What stands out on the target, restriction endonuclease subunit M? An aspartate, an acid on a patch made largely of greasy side chains. A binder here has to cover the grease and still offer the acid a polar partner. Nothing below was measured: the structures, and every verdict on binding drawn from them, are computer predictions.

The target chain reads: MIKMQELLSFVDLQLKQNQSDVVHDILAFLAGQMIEFNKTKNEEIKGFLKWFEREIGAEIDALTNKTAIKEYHEHSFEHLLDILKKNKNKISIAPSDRKKQELLEKHFAKSMVLLEPLKGKIKATDELIDEIVYKLYGLTDEEIGVVEGKNEGTI

The starting binder, an 86-residue minibinder, reads: MSKEEKIAALREAFRRIKEEDESKGGNPVAQAKLEALLEKIIEDVRNGDPNYLEYLMTLGAIQQQMGFPSAEQSEFLKEMLKILLA

Backbone model:
């Protein structure tokens, strides 16, 4: 078990003696990870939307509520299906067709299986970068509490 | 990566840290801390409750105690993060 004094000594040592070498390398690595995670996320979204346009026989930009379609991964499959029903006269499929719904839902779910972990990684990486930056600038627990809006951090 | 794949990769990464320490003469106290950290991380991965900053700081302190140069410290820290965030 790591004692609190050993933990504080590590932080102090890194900030005073080697912090520019190791901390800089870690921050650069995390920034690179953010770029790669977002690139992978955007590539999946683009791939799904290209497939989706082919399947429905229409360009998304010609549909009502196109923004919600492009952001399908922020909503349920039922939300996406409701948008298709409202665009019934603009697409080549019948949105009420059970087989088409099952195909669309399968691809939606497959996309979400990839996107949900990526969203989690992006969030975790962003939060870690923030925590390192707070430590690098020597923020106290009280200062961190005020920045994060903690009630109990006030003196 | 699945949780089991992350755990296997973490065990391998930490095994390599121990091997590097042994090549420099070995530090049994630091190695015991390394093993304790690995078990903590594995438990947290299984529970879905990682604390990445704590792992960075603790592994950093262990590597300092092992006498690793900064470049080696950075590489092992990045490897651990890459596995955890994979």
């Amino acid at each position: 078990m790591i004692k609190m004094q050993e933990l504080l000594s590590f932080v102090d040592l890194q900030l005073k003696q080697n912090q520019s070498d190791v901390v800089h390398d870690i921050l650069a690595f995390l920034a690179g990870q953010m770029i790669e995670f977002n690139k992978t996320k955007n590539e999946e979204i683009k791939g799904f939307l290209k497939w989706f346009e082919r399947e429905i026989g229409a360009e998304i930009d010609a549909l009502t509520n196109k923004t919600a379609i492009k952001e399908y991964h922020e909503h349920s499959f039922e939300h996406l299906l409701d948008i298709l029903k409202k665009n019934k006269n603009k697409i080549s499929i019948a949105p009420s067709d059970r087989k088409k719904q099952e195909l669309l839902e399968k691809h939606f779910a497959k996309s979400m299986v990839l996107l949900e972990p990526l969203k989690g990684k992006i969030k975790a990486t962003d939060e870690l970068i923030d925590e390192i930056v707070y430590k690098l600038y020597g923020l106290t627990d009280e200062e961190i509490g005020v920045v994060e809006g903690k009630n109990e951090g006030t003196i | 990566m699945s949780k089991e794949e992350k755990i296997a990769a973490l065990r391998e990464a930490f095994r390599r840290i121990k091997e590097e320490d042994e090549s420099k003469g070995g530090n049994p106290v630091a190695q015991a801390k390394l093993e304790a950290l690995l078990e903590k991380i594995i438990e947290d991965v299984r529970n879905g409750d990682p604390n990445y900053l704590e792992y960075l700081m603790t592994l950093g302190a262990i590597q300092q105690q092992m006498g690793f140069p900064s470049a080696e410290q950075s590489e092992f820290l990045k490897e651990m993060l890459k596995i955890l965030l994979a």

How does the starting design meet this patch? In the model, its helix 4 runs along the target's Asp25, Ile26 and Phe29. Ser74 hydrogen-bonds to Asp25, while Leu77 covers Ile26, and Lys78 and Leu81 lie on Phe29. Helix 3 brings Tyr52, Leu53 and Leu56 to a second target stretch around Ala124, Leu128 and Glu131. At the chain's end, the backbone of Ala86 hydrogen-bonds to the target's Lys121.

## L56A/A86L

Is the L56A/A86L variant an improvement over the best design so far for binding the target?

No, it's predicted to be a large step backward, so the starting design stays. Leu56, on helix 3, sits against the target's Ile26 and Leu128, and Ala86 holds Lys121 through its backbone. With both mutations, the model no longer gives a dependable placement. Alanine is smaller than leucine and probably covers less of the greasy surface, but the two mutations came together, so neither can be blamed alone.

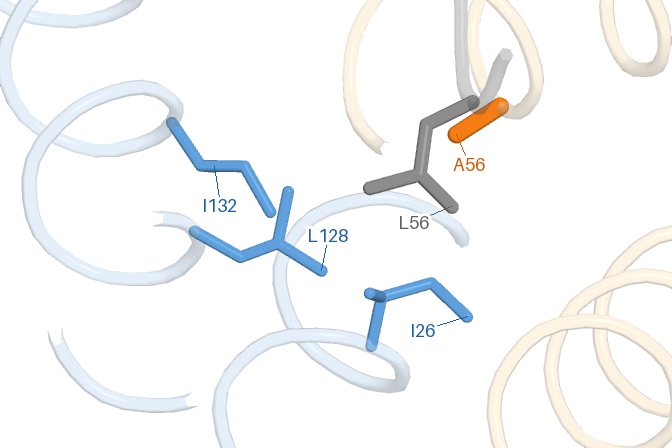
L56A in close-up, with the old side chain gray, the new one orange and the target's Ile26, Leu128 and Ile132 blue. The close-ups each come from a single predicted structure, whose polar contacts are dashed; the text counts only contacts that most of the models share.

## S74R

For my report I need a short answer, if you would be so kind: what is the expected effect of S74R on binding?

Expected to diminish binding, and by a lot; the starting design still stands. Ser74, on helix 4, both hydrogen-bonds to and rests against the target's Asp25. Arginine's positive charge ought to suit that acid, yet no reliable pose emerges. Size is the likelier problem: arginine is far bulkier than serine.

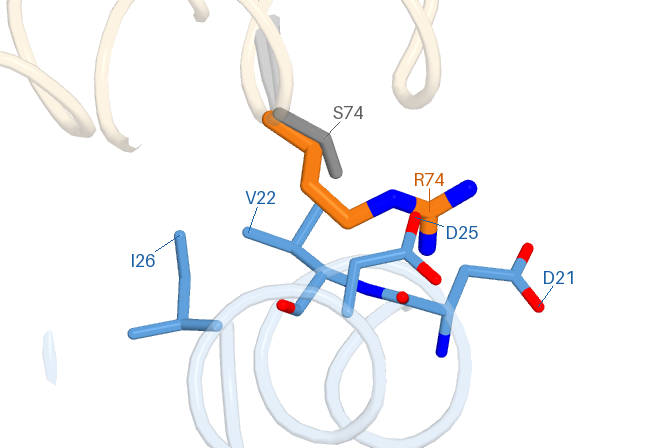
S74R laid onto the earlier design's pose, with the target's Asp21, Val22, Asp25 and Ile26.

## N51K

I hope you don't mind my asking, but does N51K reduce how well the binder holds onto the target?

No, the hold is predicted to become firmer, and this variant becomes the best design so far. Position 51 lies in the loop leading into helix 3. Neither the old asparagine nor the new lysine keeps a steady contact with the target, so the contacts don't explain the gain. The mutation adds a positive charge, but the model shows no partner for it.

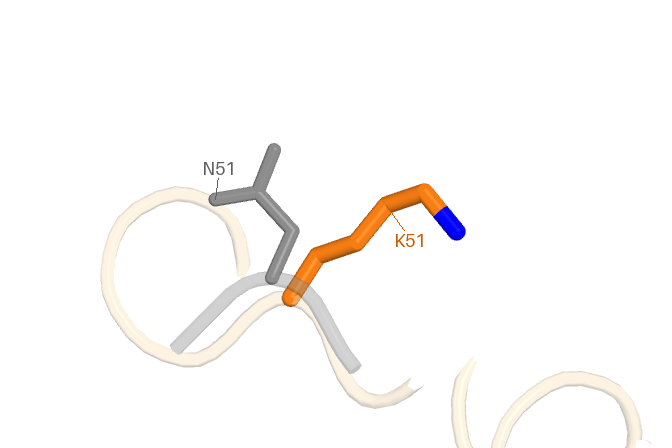
N51K in close-up, where no target residue is close enough to be drawn.

## L56F/S70D

Describe the predicted binding consequence of the L56F/S70D variant.

Decline, and a steep one; the N51K design is kept. Before the change, Leu56 rests on the target's Leu128, and Ser70, at the helix 4 end of the interface, rests on Asn18. Afterward, neither can be placed with confidence. Phenylalanine is greasy like leucine but larger, and aspartate brings a negative charge where serine had none. Either could be at fault, and this pair can't say which.

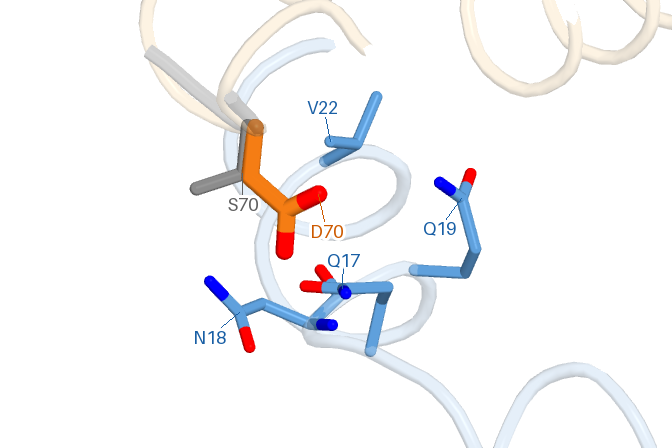
S70D laid onto the earlier design's pose, with the target's Gln17, Asn18, Gln19 and Val22.

## L81F

Is the L81F variant an improvement over the best design so far for binding the target?

No, it's a step far backward by prediction, and the N51K design remains. Leu81, on helix 4, lies against the target's Phe29. An aromatic ring might seem a natural companion for another ring, but the predicted complex loses its definite arrangement. Phenylalanine's extra size is a plausible reason.

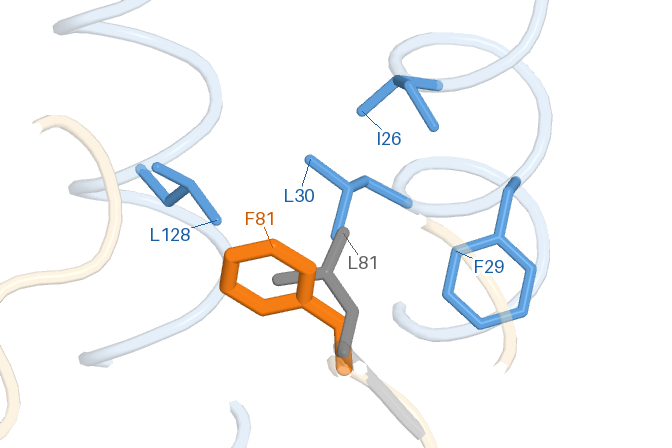
L81F laid onto the earlier design's pose, with the target's Ile26, Phe29, Leu30 and Leu128.

## L85N

Again a short answer, if you would be so kind: what is the expected effect of L85N on binding?

Expected to diminish binding severely, so the N51K design stays in place. Leu85, near the end of helix 4, has only light contact with the target's Leu30, Phe37, Lys121, Ala124 and Thr125. With asparagine there, the model finds no pose it can trust. Most of those neighbors are nonpolar, so a polar side chain probably suits them less well than leucine, even where contact is light.

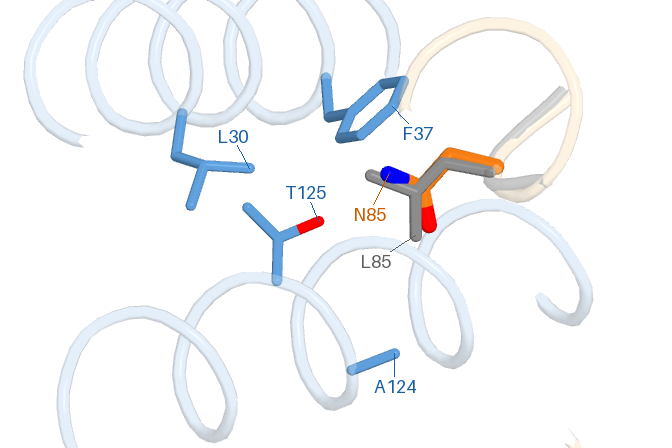
L85N laid onto the earlier design's pose, with the target's Leu30, Phe37, Ala124 and Thr125.

## K18R/Q31E

Forgive another question, but does K18R/Q31E reduce how well the binder holds onto the target?

No, the hold is predicted to be about the same, and the N51K design is retained. Lys18 is on helix 1 and Gln31 on helix 2, and neither has a steady target contact before or after. The first mutation keeps a positive charge and the second adds a negative one. Away from the interface, neither change seems to matter much.

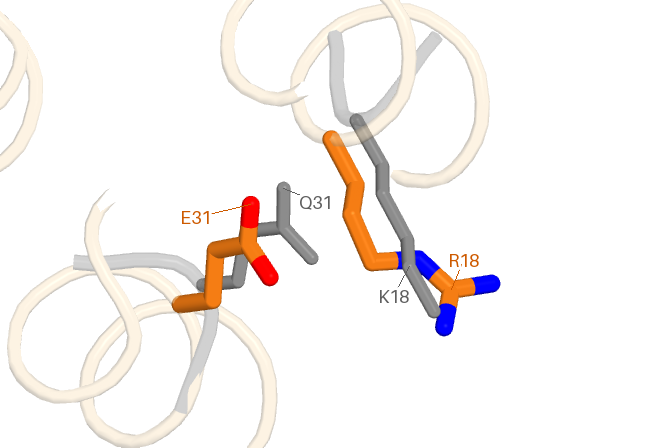
K18R and Q31E in close-up, where no target residue is close enough to be drawn.

## D49E/Q65E

What is the predicted binding consequence of the D49E/Q65E variant?

None, or close to it, and the N51K design carries on. Asp49 sits in the loop before helix 3, and Gln65 is on helix 3 itself. Neither steadily touches the target in either version. D49E keeps its charge and Q65E gains one, with no target residue near enough to respond.

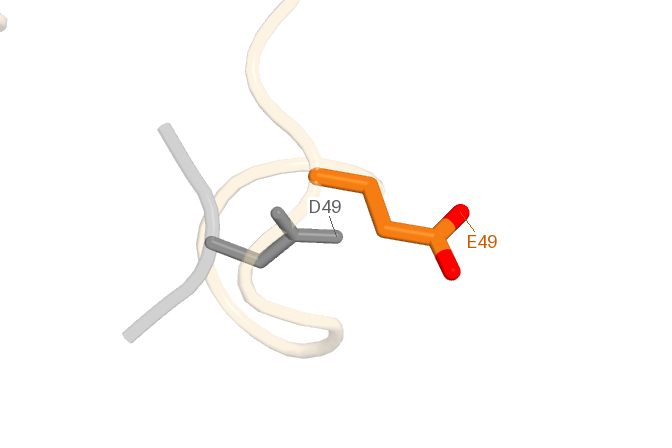
D49E in close-up, where no target residue is close enough to be drawn.

## Q73T/S74Y

Does the Q73T/S74Y variant improve on the best design so far for binding the target?

No, it's predicted to fall far behind, and the N51K design is unchanged. On helix 4, Gln73 lightly touches the target's Gln19 and Val22, and Ser74 holds Asp25. Once both are replaced, the model offers no convincing pose. Tyrosine is much larger than serine and may crowd Asp25, though Q73T could share the blame.

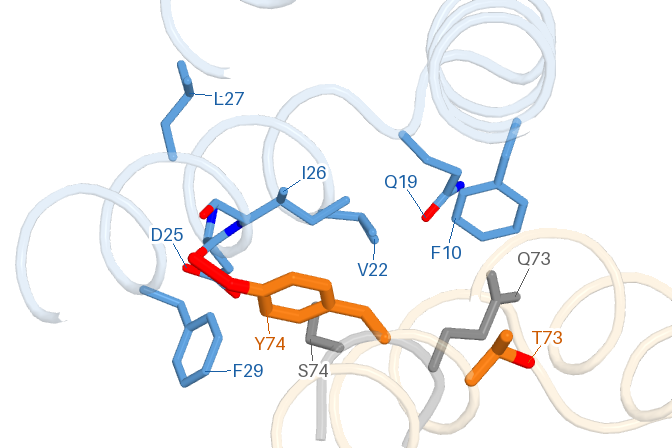
S74Y and Q73T in close-up, with the target's Phe10, Gln19, Val22, Asp25, Ile26, Leu27 and Phe29.

## S70V

What, in brief, is the expected effect of S70V on binding?

Expected to diminish binding greatly; the N51K design holds its place. Ser70 rests on the target's polar Asn18, whereas Val70 moves its contact to the greasy Val22. Nearby, Lys78 gains a salt bridge with Asp25, but Ser74 loses its packing there and the binder's Glu75 comes close to the same acid, like charge facing like. The likely lesson is that a new salt bridge doesn't make up for a disturbed polar edge.

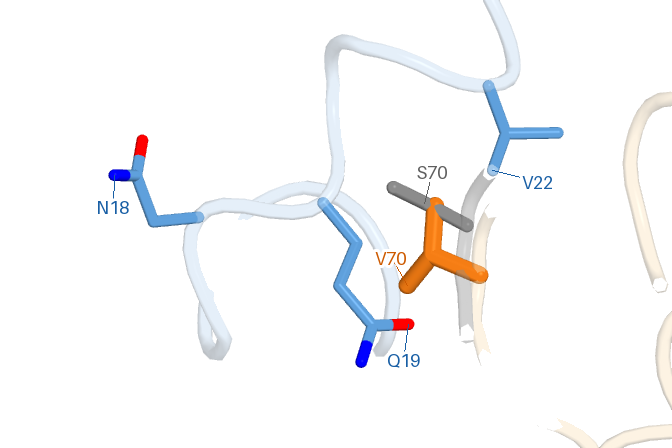
S70V in close-up, with the target's Asn18, Gln19 and Val22.

## L53Y/S74M

May I ask whether L53Y/S74M reduces how well the binder holds onto the target?

Yes, the hold is predicted to be much reduced, so the N51K design is kept. Leu53, on helix 3, rests on the target's Glu131, and Ser74 again hydrogen-bonds to Asp25. Neither replacement settles into a believable pose. Methionine's side chain is nonpolar and poorly suited to an acid, which may explain part of the loss, but the effect of L53Y can't be separated from it.

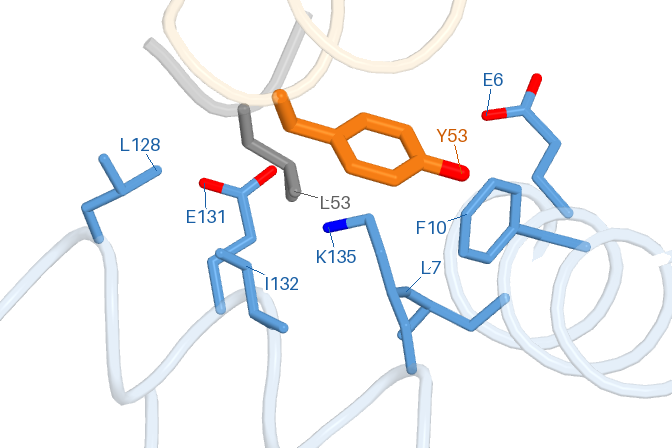
L53Y in close-up, with the target's Glu6, Leu7, Phe10, Leu128, Glu131, Ile132 and Lys135.

## D49N/L53Q

Describe the predicted binding consequence of the D49N/L53Q variant.

Improvement, a plain one, and this variant becomes the best design so far. Residue 49 still has no steady target contact. At 53, leucine rested on the target's Glu131, while glutamine rests on both Glu131 and Ser9. Elsewhere on helix 3, Leu56 now reaches Phe10, Met57 reaches Ser9 and Ala61 reaches Leu13. A polar side chain probably suits Glu131 and Ser9 better than leucine, but D49N may also contribute.

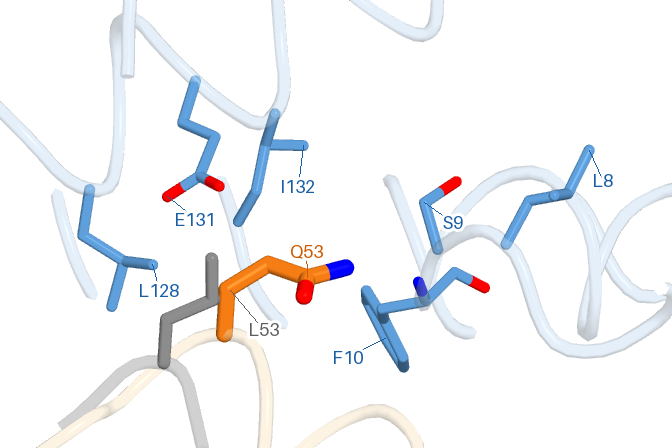
L53Q in close-up, with the target's Leu8, Ser9, Phe10, Leu128, Glu131 and Ile132.

## K82Q

Is the K82Q variant an improvement over the best design so far for binding the target?

No, it's predicted to be a major step backward, and the D49N/L53Q design stays. Lys82, late on helix 4, lies against the target's Phe29, and so does Gln82. The losses appear on helix 3, where Tyr52 leaves Ala124 and Met57 leaves Ser9 and Phe10. The mutation removes a positive charge, which may matter, but the contacts don't show how.

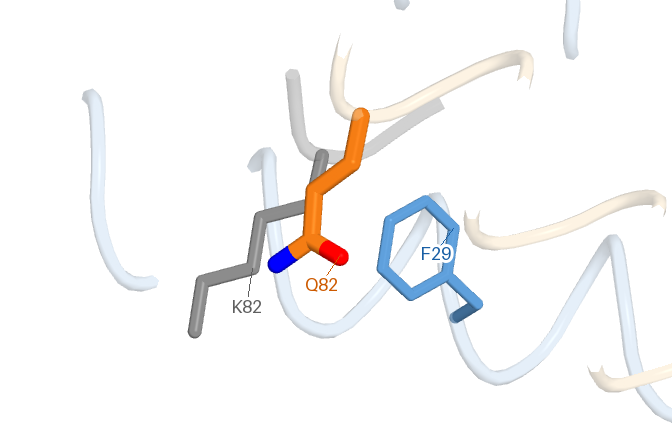
K82Q in close-up, with the target's Phe29.

## A13L/K82Q

And the expected effect of A13L/K82Q on binding, in short?

Expected to diminish binding strongly; the D49N/L53Q design remains. Residue 13, on helix 1, has no steady target contact as alanine or leucine, and Gln82 again keeps Phe29. Leu56 gains Ile26 and Gln64 gains Gln19, but Ala61 and Gln64 both let go of Leu13, and Gln64 also leaves Gln17. Since K82Q alone is already predicted to do great harm, it could account for this result, leaving the part played by A13L unknown.

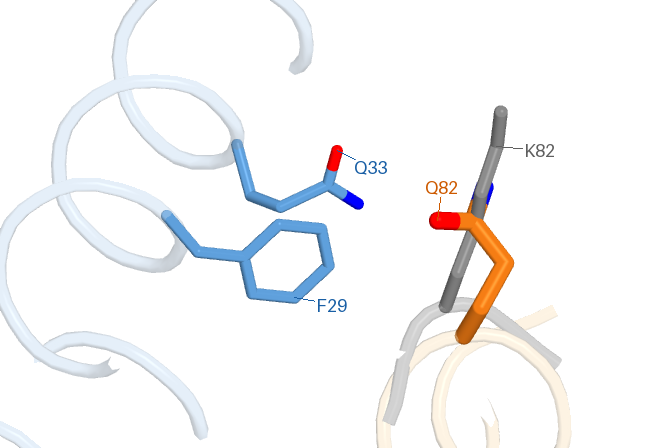
K82Q in close-up, with the target's Phe29 and Gln33.

## A8E

I hope this isn't one question too many, but does A8E reduce how well the binder holds onto the target?

No, the hold is predicted to be essentially unaffected, and the D49N/L53Q design continues. Position 8 is on helix 1 and has no steady target contact before or after. The new negative charge is probably too far from the interface to count.

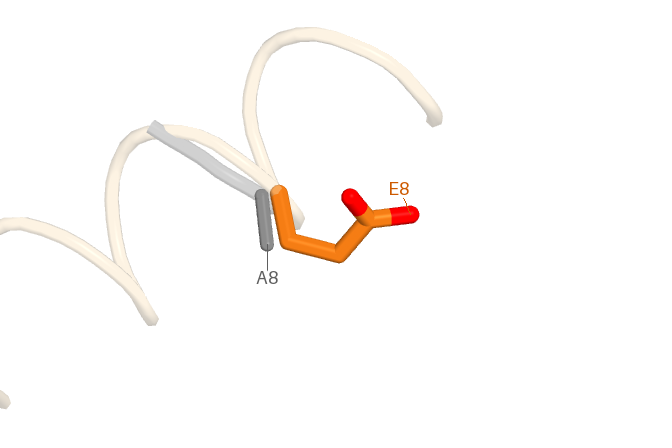
A8E in close-up, where no target residue is close enough to be drawn.

## P50I/P69S

One word again: what is the predicted binding consequence of the P50I/P69S variant?

Decline, and a large one, so the D49N/L53Q design is kept. Both prolines sit in loops, Pro50 before helix 3 and Pro69 before helix 4, and neither position steadily touches the target. Even so, Met57 loses Ser9 and Phe10, and Ala61 loses Leu13, while Gln64 gains a hydrogen bond to Gln19. Proline stiffens a chain, so losing it may let the helices shift, but this pair doesn't show which loop matters.

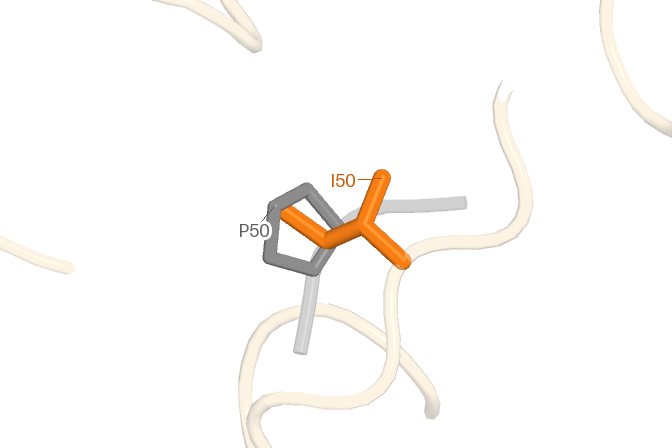
P50I in close-up, where no target residue is close enough to be drawn.

## P50I

Is P50I by itself an improvement over the best design so far for binding the target?

No, it's predicted to be a long step backward, and the D49N/L53Q design stands. Pro50 touches nothing on the target, yet replacing it alone leaves the model without a credible pose. P50I is therefore enough to cause a large predicted loss without P69S. The reason is probably indirect, through the loop's shape.

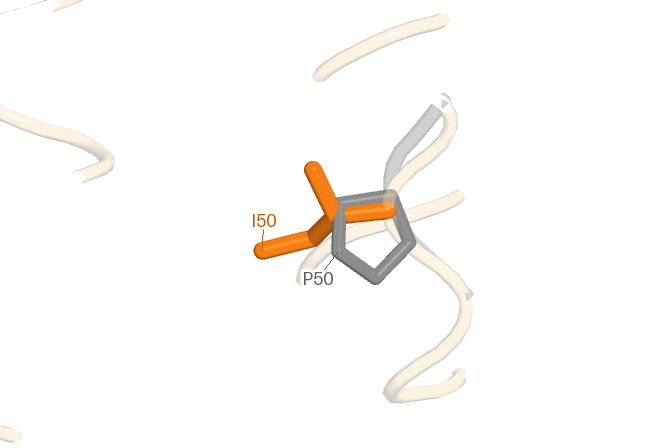
P50I laid onto the earlier design's pose, where no target residue is close enough to be drawn.

## Q65M/L77A

What is the expected effect of Q65M/L77A on binding, if a short answer will do?

Expected to diminish binding heavily; the D49N/L53Q design is still the one to keep. Gln65 has no steady target contact, while Leu77, on helix 4, covers the target's Phe10 and Ile26. With both mutations, the predicted pose is no longer dependable. Alanine's small side chain probably leaves those two greasy residues less covered, though Q65M was not tried alone.

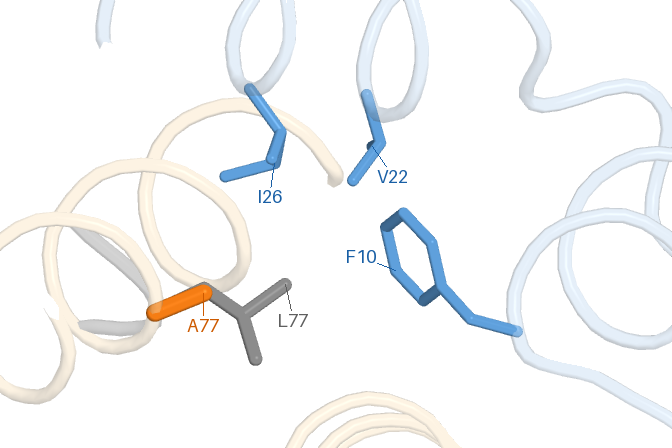
L77A laid onto the earlier design's pose, with the target's Phe10, Val22 and Ile26.

## The design that remains

Which design is best overall? The one carrying N51K and D49N/L53Q, predicted to bind far better than the start.

Its sequence reads: MSKEEKIAALREAFRRIKEEDESKGGNPVAQAKLEALLEKIIEDVRNGNPKYQEYLMTLGAIQQQMGFPSAEQSEFLKEMLKILLA

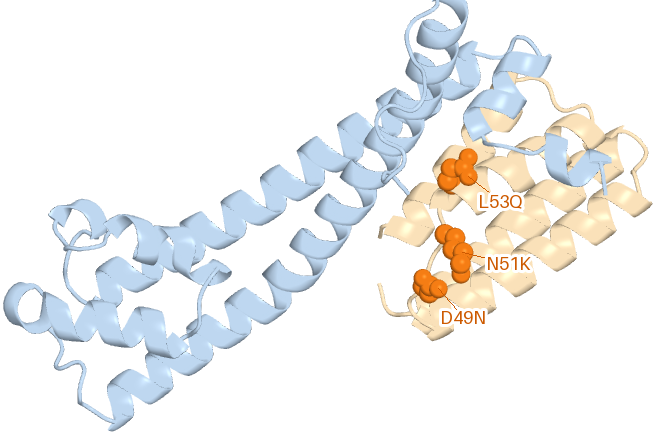
The whole final complex, with the target pale blue, the binder pale orange and the side chains that differ from the start shown as orange spheres.

## What this target wants from a binder

Where should the grease go? The predictions favor leucine at 81 and 85 on helix 4, facing Phe29 and the Leu30 region; phenylalanine at 81 and asparagine at 85 both fare far worse. Leucine also looks best at 56 and 77, near Phe10, Ile26 and Leu128, though every replacement there came with a second mutation.

Where should the binder be polar? At 74, small serine suits Asp25: arginine alone does badly, and the tyrosine and methionine variants, each paired, do too. At 70, serine is favored over valine beside Asn18 and Gln19, while aspartate was tried only in a pair. At 53, glutamine looks well matched to Ser9 and Glu131, with some credit possibly due to D49N. Lys82 is worth keeping, even though glutamine touches the same Phe29.

What about residues that never touch the target? Many tolerate change, as on helix 1, but not all. Pro50 appears to be needed, and Lys51 helps for reasons the contacts don't reveal. What to avoid, then, is bulk at Asp25, lost grease along helix 4, and the assumption that a loop without contacts is free to change.